Q: The target is an Sm domain-containing protein from Candidatus Scalindua sp., with this sequence: MIESKARDFMNEMIGKAVNVVLRNGVAYHGKLKAFDIHTNIVLEDCEEVNRGKRRKLNVVFIVGRNLEICLLDE

The starting binder is a nanobody: QVQLQESGGGLVQPGGSLRLSCAASGSIGSKDGVGWYRQAPGKQREPVAISPTVSKTEYAEPVKGRFTISRDNAQNKVYLQMNSLKPEDTAVYYCWLFETRLLSLSWGQGTQVTVSS

The two are predicted to dock like this:
Amino acid sequence: MIESKARDFMNEMIGKAVNVVLRNGVAYHGKLKAFDIHTNIVLEDCEEVNRGKRRKLNVVFIVGRNLEICLLDE
Amino acid sequence: QVQLQESGGGLVQPGGSLRLSCAASGSIGSKDGVGWYRQAPGKQREPVAISPTVSKTEYAEPVKGRFTISRDNAQNKVYLQMNSLKPEDTAVYYCWLFETRLLSLSWGQGTQVTVSS
């Protein structure tokens, strides 16, 4: 299911804001800059929320196996 | 943090229907995400249905056309209507709420759905 069809869908999300929650509960809001076939992603202009603590990050690399939820923020 | 409680699970014959409800202790905003995941014995949790915003829905391929997610933000409830149930749908079903303003994900306790003759 993650073949060319899913890759085409992710390409259309490039440059758009997303909300990402990792399996460990850490959340990110940022702009989707890049992804690969393993659902590793790069976000830019991010805000991270970790156990209620917020910080800003310019670029974040997220390993796909750590993803729980990824939502387009429209 | 908002608390979530599922209800409506149970035992049903193949081809039957169930409606799951998820009650939130706080407000569900129009930009908040809600959804349902399920976990069958020995398997990882998998998505079932997602409503990323009040106006949008997406479904996992195995449930398309059979399951419908809906929400009533005025009543702080999320629903999953499950029709044409199959033994493969047997799992614990969890609702979740993503509060977009807070970047916070909350999970319910789960409700068991068993589809068996």
């Amino acid at each position: 299911m993650i073949e060319s069809k899913a890759r085409d869908f992710m390409n259309e999300m490039i440059g758009k804001a997303v909300n990402v929650v990792l399996r460990n509960g850490v959340a990110y809001h940022g702009k989707l800059k890049a992804f690969d076939i393993h659902t590793n992603i790069v976000l830019e202009d991010c805000e991270e929320v970790n156990r209620g603590k917020r910080r800003k990050l310019n670029v974040v690399f997220i390993v796909g196996r750590n993803l729980e939820i990824c939502l387009l923020d429209e | 943090q908002v608390q979530l409680q599922e209800s409506g699970g149970g035992l049903v014959q193949p081809g039957g229907s169930l409606r799951l409800s998820c009650a939130a202790s706080g407000s569900i905003g129009s930009k908040d995400g809600v959804g349902w995941y399920r976990q069958a014995p020995g398997k990882q949790r998998e998505p079932v249905a997602i409503s990323p915003t009040v106006s949008k829905t997406e479904y996992a391929e195995p449930v398309k056309g059979r399951f419908t997610i809906s929400r009533d933000n005025a009543q702080n409830k999320v629903y999953l209507q499950m029709n044409s149930l199959k033994p493969e749908d047997t799992a614990v079903y969890y609702c979740w709420l993503f509060e977009t303003r807070l970047l916070s994900l909350s999970w319910g306790q789960g409700t068991q759905v068993t589809v068996s003759s």

Where do they meet?

A: Mostly on the target's strands, where hydrophobic V21, A27, V49, I69 and L71 lie among polar N19, H29, E47, R54 and E68. Target loops add residues including I2, R23, D73 and E74. Numbering is sequential along each chain and follows no antibody scheme. Every structure and outcome here is a prediction, not an experimental measurement.

Q: How does the starting binder sit there?

A: In its CDR3, W96 lies against target I69 and L71, F98 against N19, V21 and L71, L103 against N19, H29 and V49, and L105 against V21 and I69. Binder L102 makes a backbone hydrogen bond to target R54. In CDR2, I50 touches target L71, and K56 forms a salt bridge with target E74. Framework residues Y37, R45 and W107 gather around target E68.

Q: What does F98W do in the binder's CDR3?

A: It gives a predicted loss. Phenylalanine covers target N19, V21 and L71, whereas the tryptophan variant cannot be placed reliably. The double ring may be too bulky for that patch, and F98 stays.

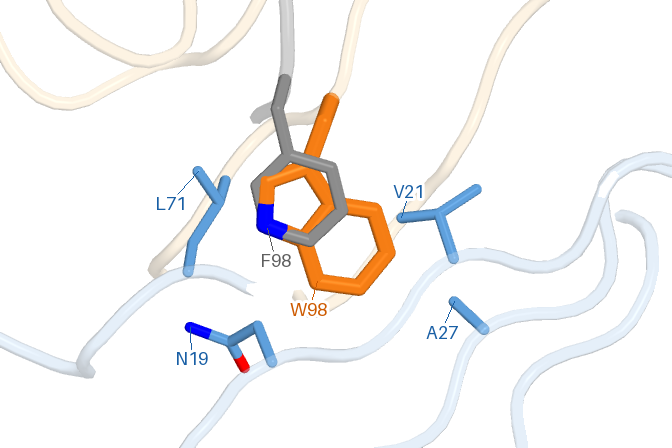
Binder change F98W, with the old side chain gray, the new one orange, and target N19, V21, A27 and L71 blue. Each close-up shows one of several predicted models, with close polar atoms joined by dashes; some don't hold up in repeat predictions, and the text doesn't count them.

Q: And E99Q, next door?

A: The variant scores level with the start. Neither side chain keeps a contact with the target, which probably explains why removing the charge matters little. The change is not kept.

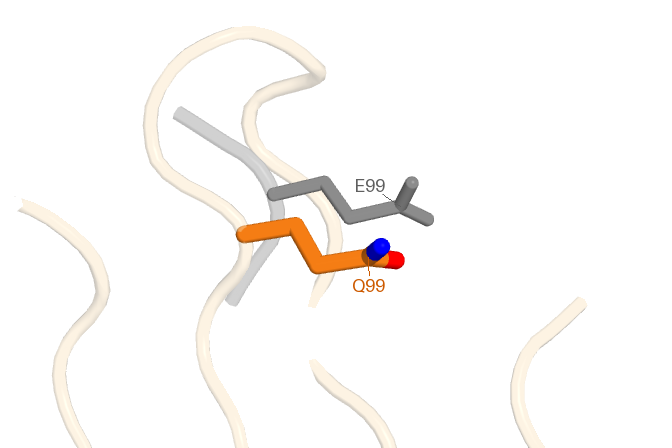
Binder change E99Q, with no target residue near enough to draw.

Q: What about K56I in CDR2, with L102F and L105I in CDR3?

A: This is a poorer predicted binder than the start, and it is dropped. Its placement is uncertain. Isoleucine cannot reproduce the lysine's salt bridge to target E74, and different branching at 105 could disturb the fit against target V21 and I69, but no single change can be blamed.

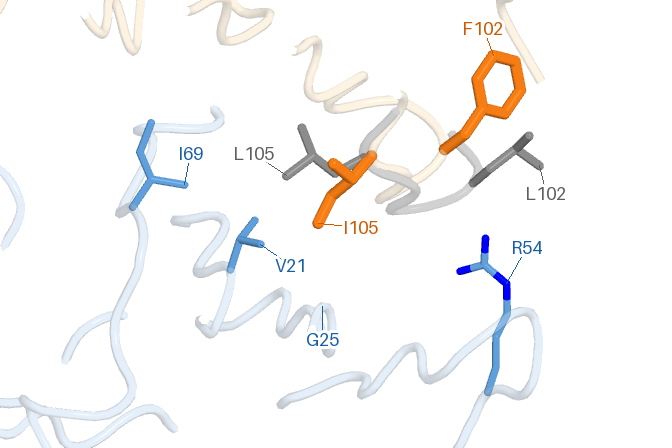
Binder changes L105I and L102F beside target V21, G25, R54 and I69.

Q: How do T100K and S104E fare in CDR3?

A: They bring a predicted gain, making this the best design so far. Threonine only grazes target N19 and D73, while the longer, positive lysine forms a salt bridge with D73. Binder position 104 has no lasting contact before or after. The charge pair is a plausible cause, although the changes are not tested separately.

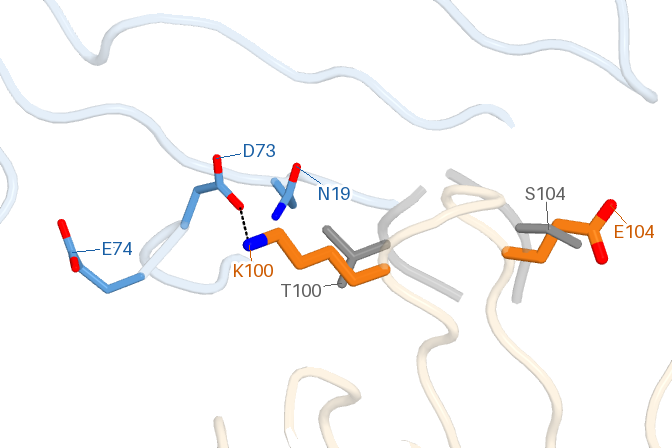
Binder changes T100K and S104E with target N19, D73 and E74.

Q: On that design, what happens with T53K in CDR2 and L105F?

A: The variant scores far below it and is discarded. Binder T53 has no regular contact to lose, whereas L105 rests on target V21 and I69. A rigid ring might crowd that spot, but there is no dependable structure, and the lysine could also be responsible.

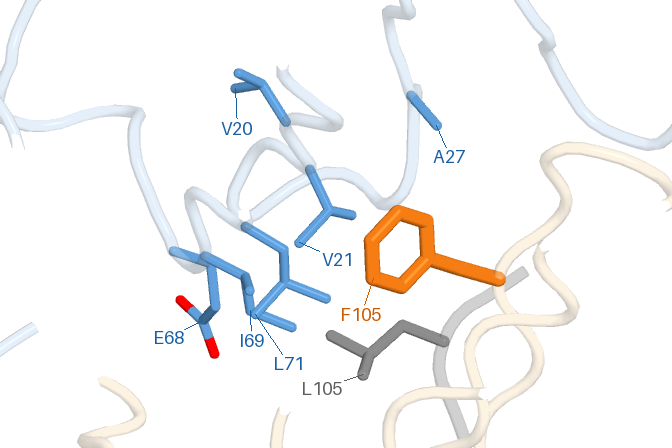
Binder change L105F near target V21, A27, E68, I69 and L71.

Q: What does L103F do by itself?

A: The prediction is about even, so leucine stays. Phenylalanine keeps target H29 and V49 and exchanges N19 for A27 and R54. The binder also shifts: its E46 pairs with target K5, I50 reaches target F9 and L105 meets target E68, while Y37 loses its hydrogen bond to the E68 backbone. These differences may cancel.

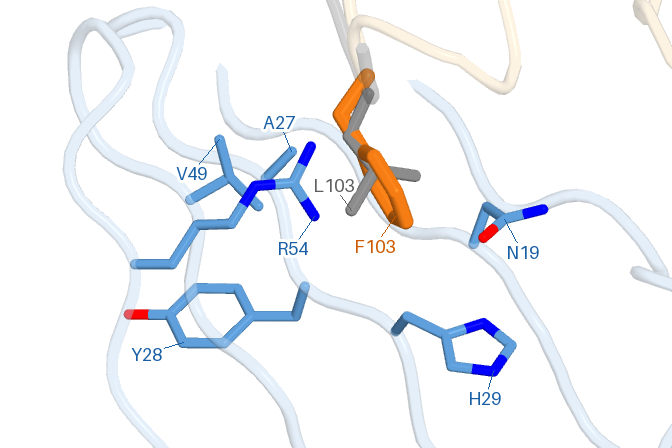
Binder change L103F among target N19, A27, H29, V49 and R54.

Q: And L103W?

A: That is a large predicted loss, and it is rejected. With leucine, this position lies on target N19, H29 and V49; with tryptophan, no convincing complex emerges. Since phenylalanine is tolerated, the limit may fall between one ring and two.

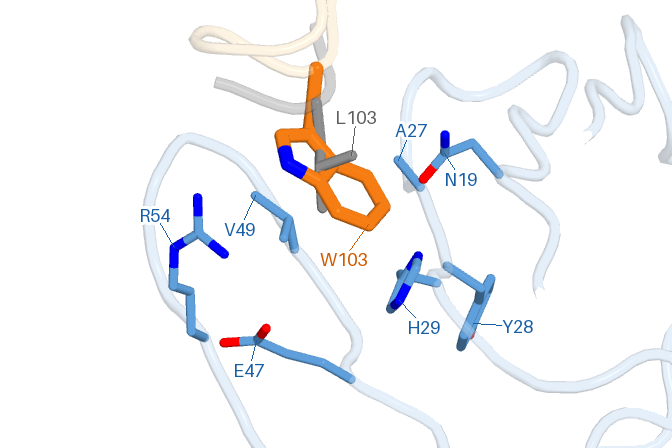
Binder change L103W with target N19, A27, Y28, H29, E47 and V49.

Q: Suppose L103F comes with T53L and R101G?

A: The result is a far poorer predicted binder, with no reliable placement, and none of it is kept. L103F alone is neutral, which points to the other changes or the combination. Binder R101 only brushes target R54 and T53 holds no contact, so lost contacts explain little. Glycine might make CDR3 too flexible.

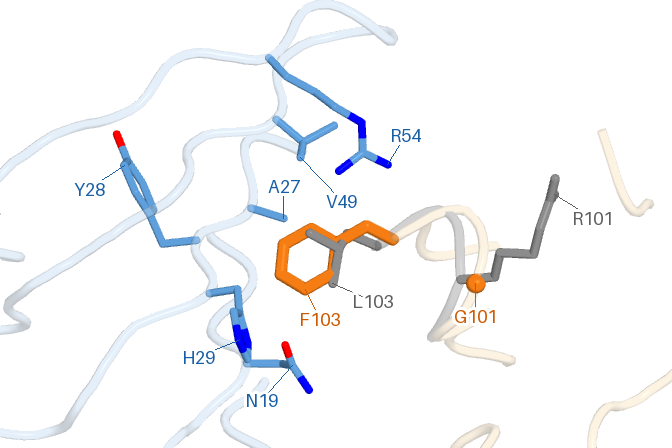
Binder changes L103F and R101G near target N19, H29, V49 and R54.

Q: What about T53N, F98Y and L103M together?

A: They give a large predicted gain, and all three join the best design so far. Binder N53 makes a new hydrogen bond to the backbone of target E74, and Y98 retains target N19, V21 and L71. M103 leaves target N19, keeps H29 and V49, and adds A27, Y28 and E47, perhaps because an unbranched, flexible chain can follow the strand surface. Binder K100 trades its salt bridge for contact with target N19 and hydrogen bonds to the backbone of L72 and D73. The credit belongs to the set.

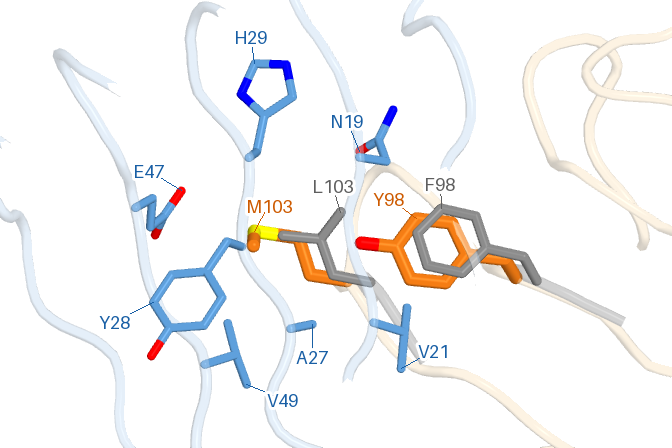
Binder changes L103M and F98Y with target N19, V21, A27, Y28, H29, E47 and V49.

Q: From there, what does L105R do?

A: It scores above that design and is carried forward. Arginine gives up target I69 but still lies along V21, while its charged tip forms a salt bridge with target E68 and a hydrogen bond to the backbone of target R23. It seems to suit a place where hydrophobic surface meets polar groups.

Elsewhere, binder I50 gains target I69, P52 gains target L71, and K56 pairs with target E74. Binder W96 and Y98 lose L71, and Y37 loses its bond to the E68 backbone.

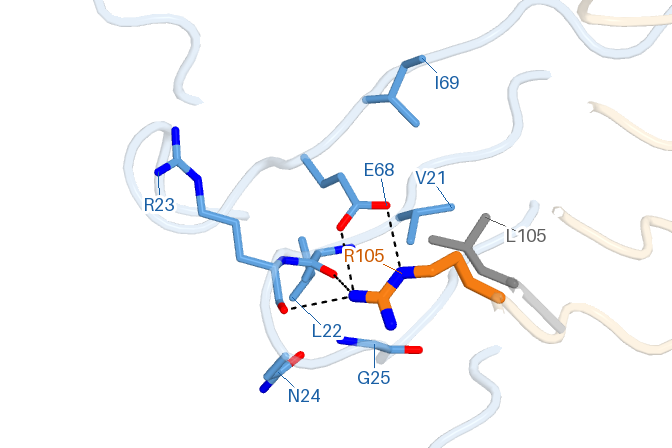
Binder change L105R beside target V21, R23, E68 and I69.

Q: How does a variant with I50Y, W96Y and M103A compare?

A: It falls far below the best design so far and is set aside. Its position on the target is unresolved. Binder I50 and W96 both touch target I69 beforehand, and W96 also hydrogen-bonds to target E68. Alanine is probably too short for methionine's patch around target H29 and V49. Any of these disruptions could matter.

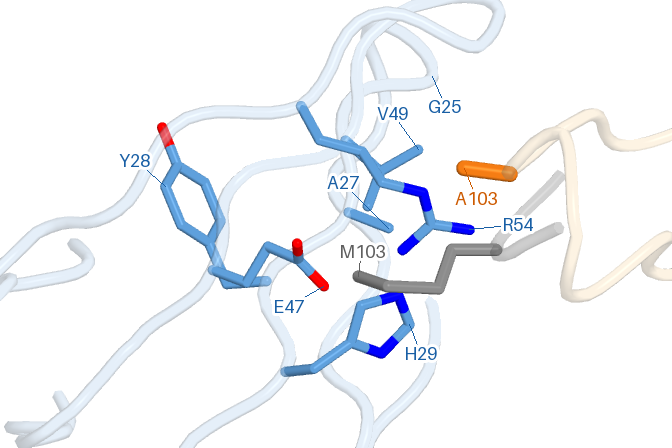
Binder change M103A with target A27, Y28, H29, E47 and V49.

Q: And M103L with R105S?

A: A large predicted loss follows, so neither is adopted. There is no trustworthy structure, but serine lacks the reach and charge that arginine brings to target R23 and E68. Leucine, tolerated at 103 earlier, may also give up some of methionine's wider coverage.

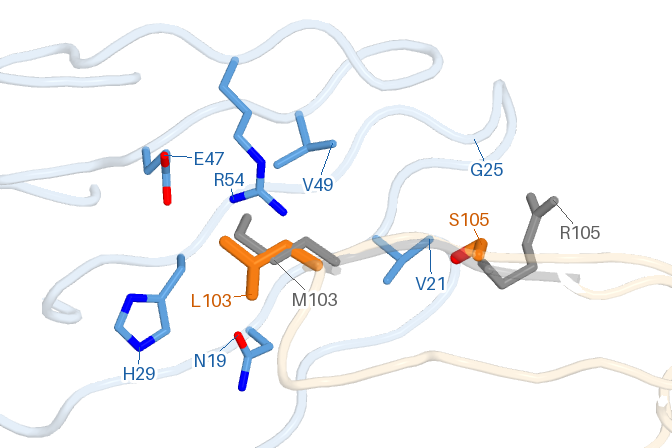
Binder changes M103L and R105S near target N19, V21, H29, E47 and V49.

Q: What does Y59F do in CDR2?

A: It leaves the prediction essentially unchanged, and tyrosine stays. Y59 only skims target I2 and phenylalanine has no persistent contact, so the hydroxyl appears to contribute little.

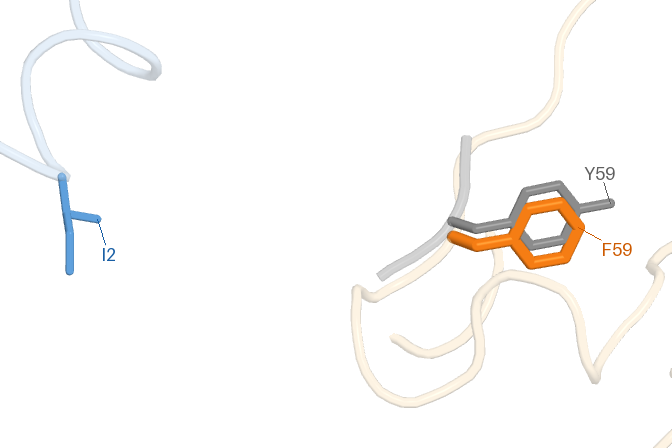
Binder change Y59F beside target I2.

Q: What about R105N alone?

A: It makes a much poorer predicted binder, without a clear placement, so arginine remains. Asparagine can form hydrogen bonds, but it is short and neutral, and presumably cannot span target V21, R23 and E68. Leucine does give a defined complex earlier, suggesting that asparagine replaces neither the hydrophobic contact nor the charge.

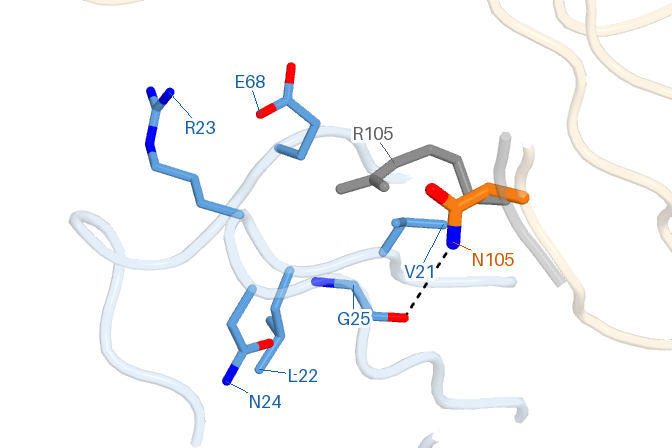
Binder change R105N with target V21, R23, N24 and E68.

Q: How do E58D in CDR2, L102E and R105L fare?

A: Together they score far below the best design so far and are dropped. Binder L105 returns to target V21 and I69, losing arginine's bonds to R23 and E68. E102 only grazes target V49 and R54, without the backbone hydrogen bond, and D58 loses a faint touch on target M1 and I2. The binder moves, with W96 regaining target L71 but losing its bond to E68. The lost polar contacts are a likely cause, though their shares are unknown.

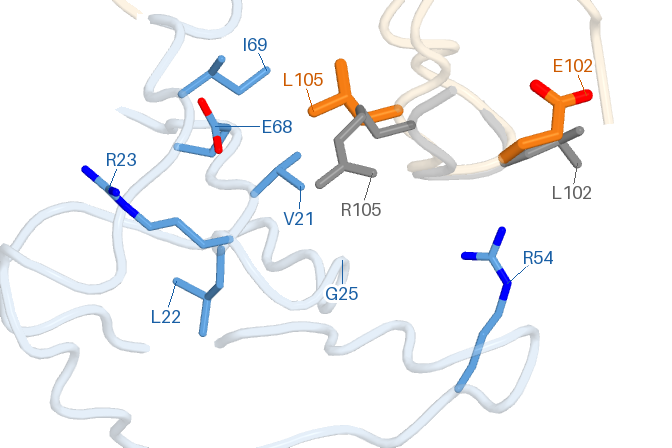
Binder changes R105L and L102E with target V21, R23, R54, E68 and I69.

Q: What happens with N53V and L102Y?

A: The predicted loss is large, and both are left out. Binder N53, by now only brushing target E74, becomes a valine that brushes target C70, while Y102 keeps the backbone bond to target R54. The binder shifts, gaining contacts with target E68, L71 and L72 but breaking the salt bridge from its K56 to target E74. That break may contribute, yet the contacts do not readily explain so large a drop.

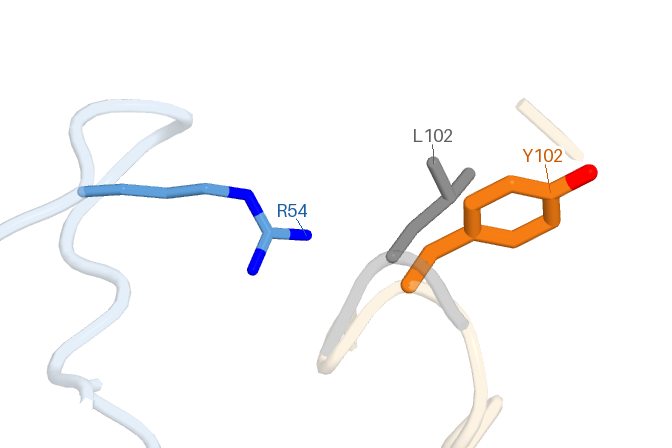
Binder change L102Y beside target R54.

Q: And E58L?

A: It scores about the same, so glutamate stays. Leucine replaces glancing contact with target M1 and I2 by resting against target F9. An added hydrophobic contact does not necessarily improve the prediction.

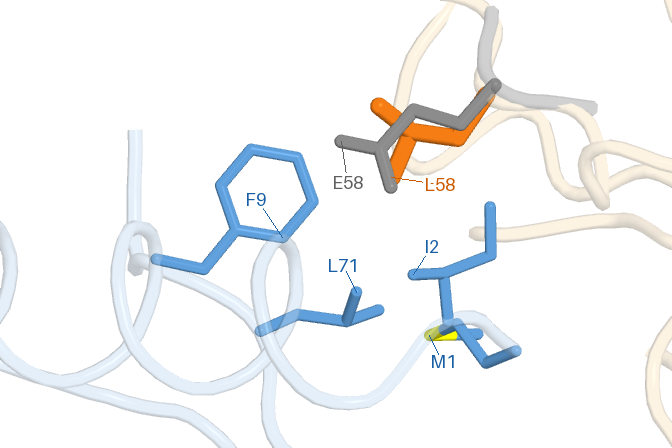
Binder change E58L with target M1, I2, F9 and L71.

Q: Which design is best overall?

A: The one carrying T53N, F98Y, T100K, L103M, S104E and L105R. It is a far better predicted binder than the start, with a confidently modelled interface. Its sequence is: QVQLQESGGGLVQPGGSLRLSCAASGSIGSKDGVGWYRQAPGKQREPVAISPNVSKTEYAEPVKGRFTISRDNAQNKVYLQMNSLKPEDTAVYYCWLYEKRLMERSWGQGTQVTVSS

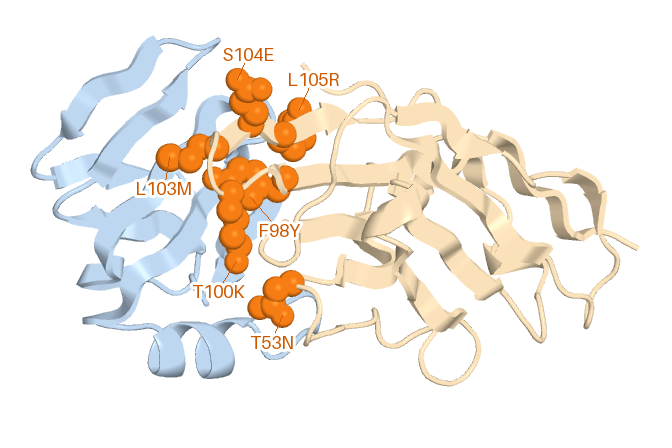
The whole final complex, with the target pale blue, the binder pale orange, and side chains that differ from the start as orange spheres.

Q: What does this target want from a binder?

A: The predictions favor a CDR3 that covers the hydrophobic strand surface and bonds to its polar neighbours. The clearest case is arginine at binder 105, reaching target V21, R23 and E68. Flexible methionine at 103, over target A27, Y28, H29, E47 and V49, and tyrosine at 98, over target N19, V21 and A27 with a hydrogen bond to N19, are favored as a group with binder N53. Binder K100 and E104 are likewise supported only as a pair.

The rest of the modelled interface has binder W96 and W107 at target E68, W96 and I50 at target I69, P52 at target L71 and P47 at target I2. Binder K56 pairs with target E74, and the L102 backbone bonds to target R54.

The predictions argue against tryptophan at binder 98 or 103 and short polar side chains at 105. Combinations that replace I50, K56, W96 or L102 also fare poorly, although those changes are never isolated. The single changes tried at 58, 59 and 99 make little predicted difference.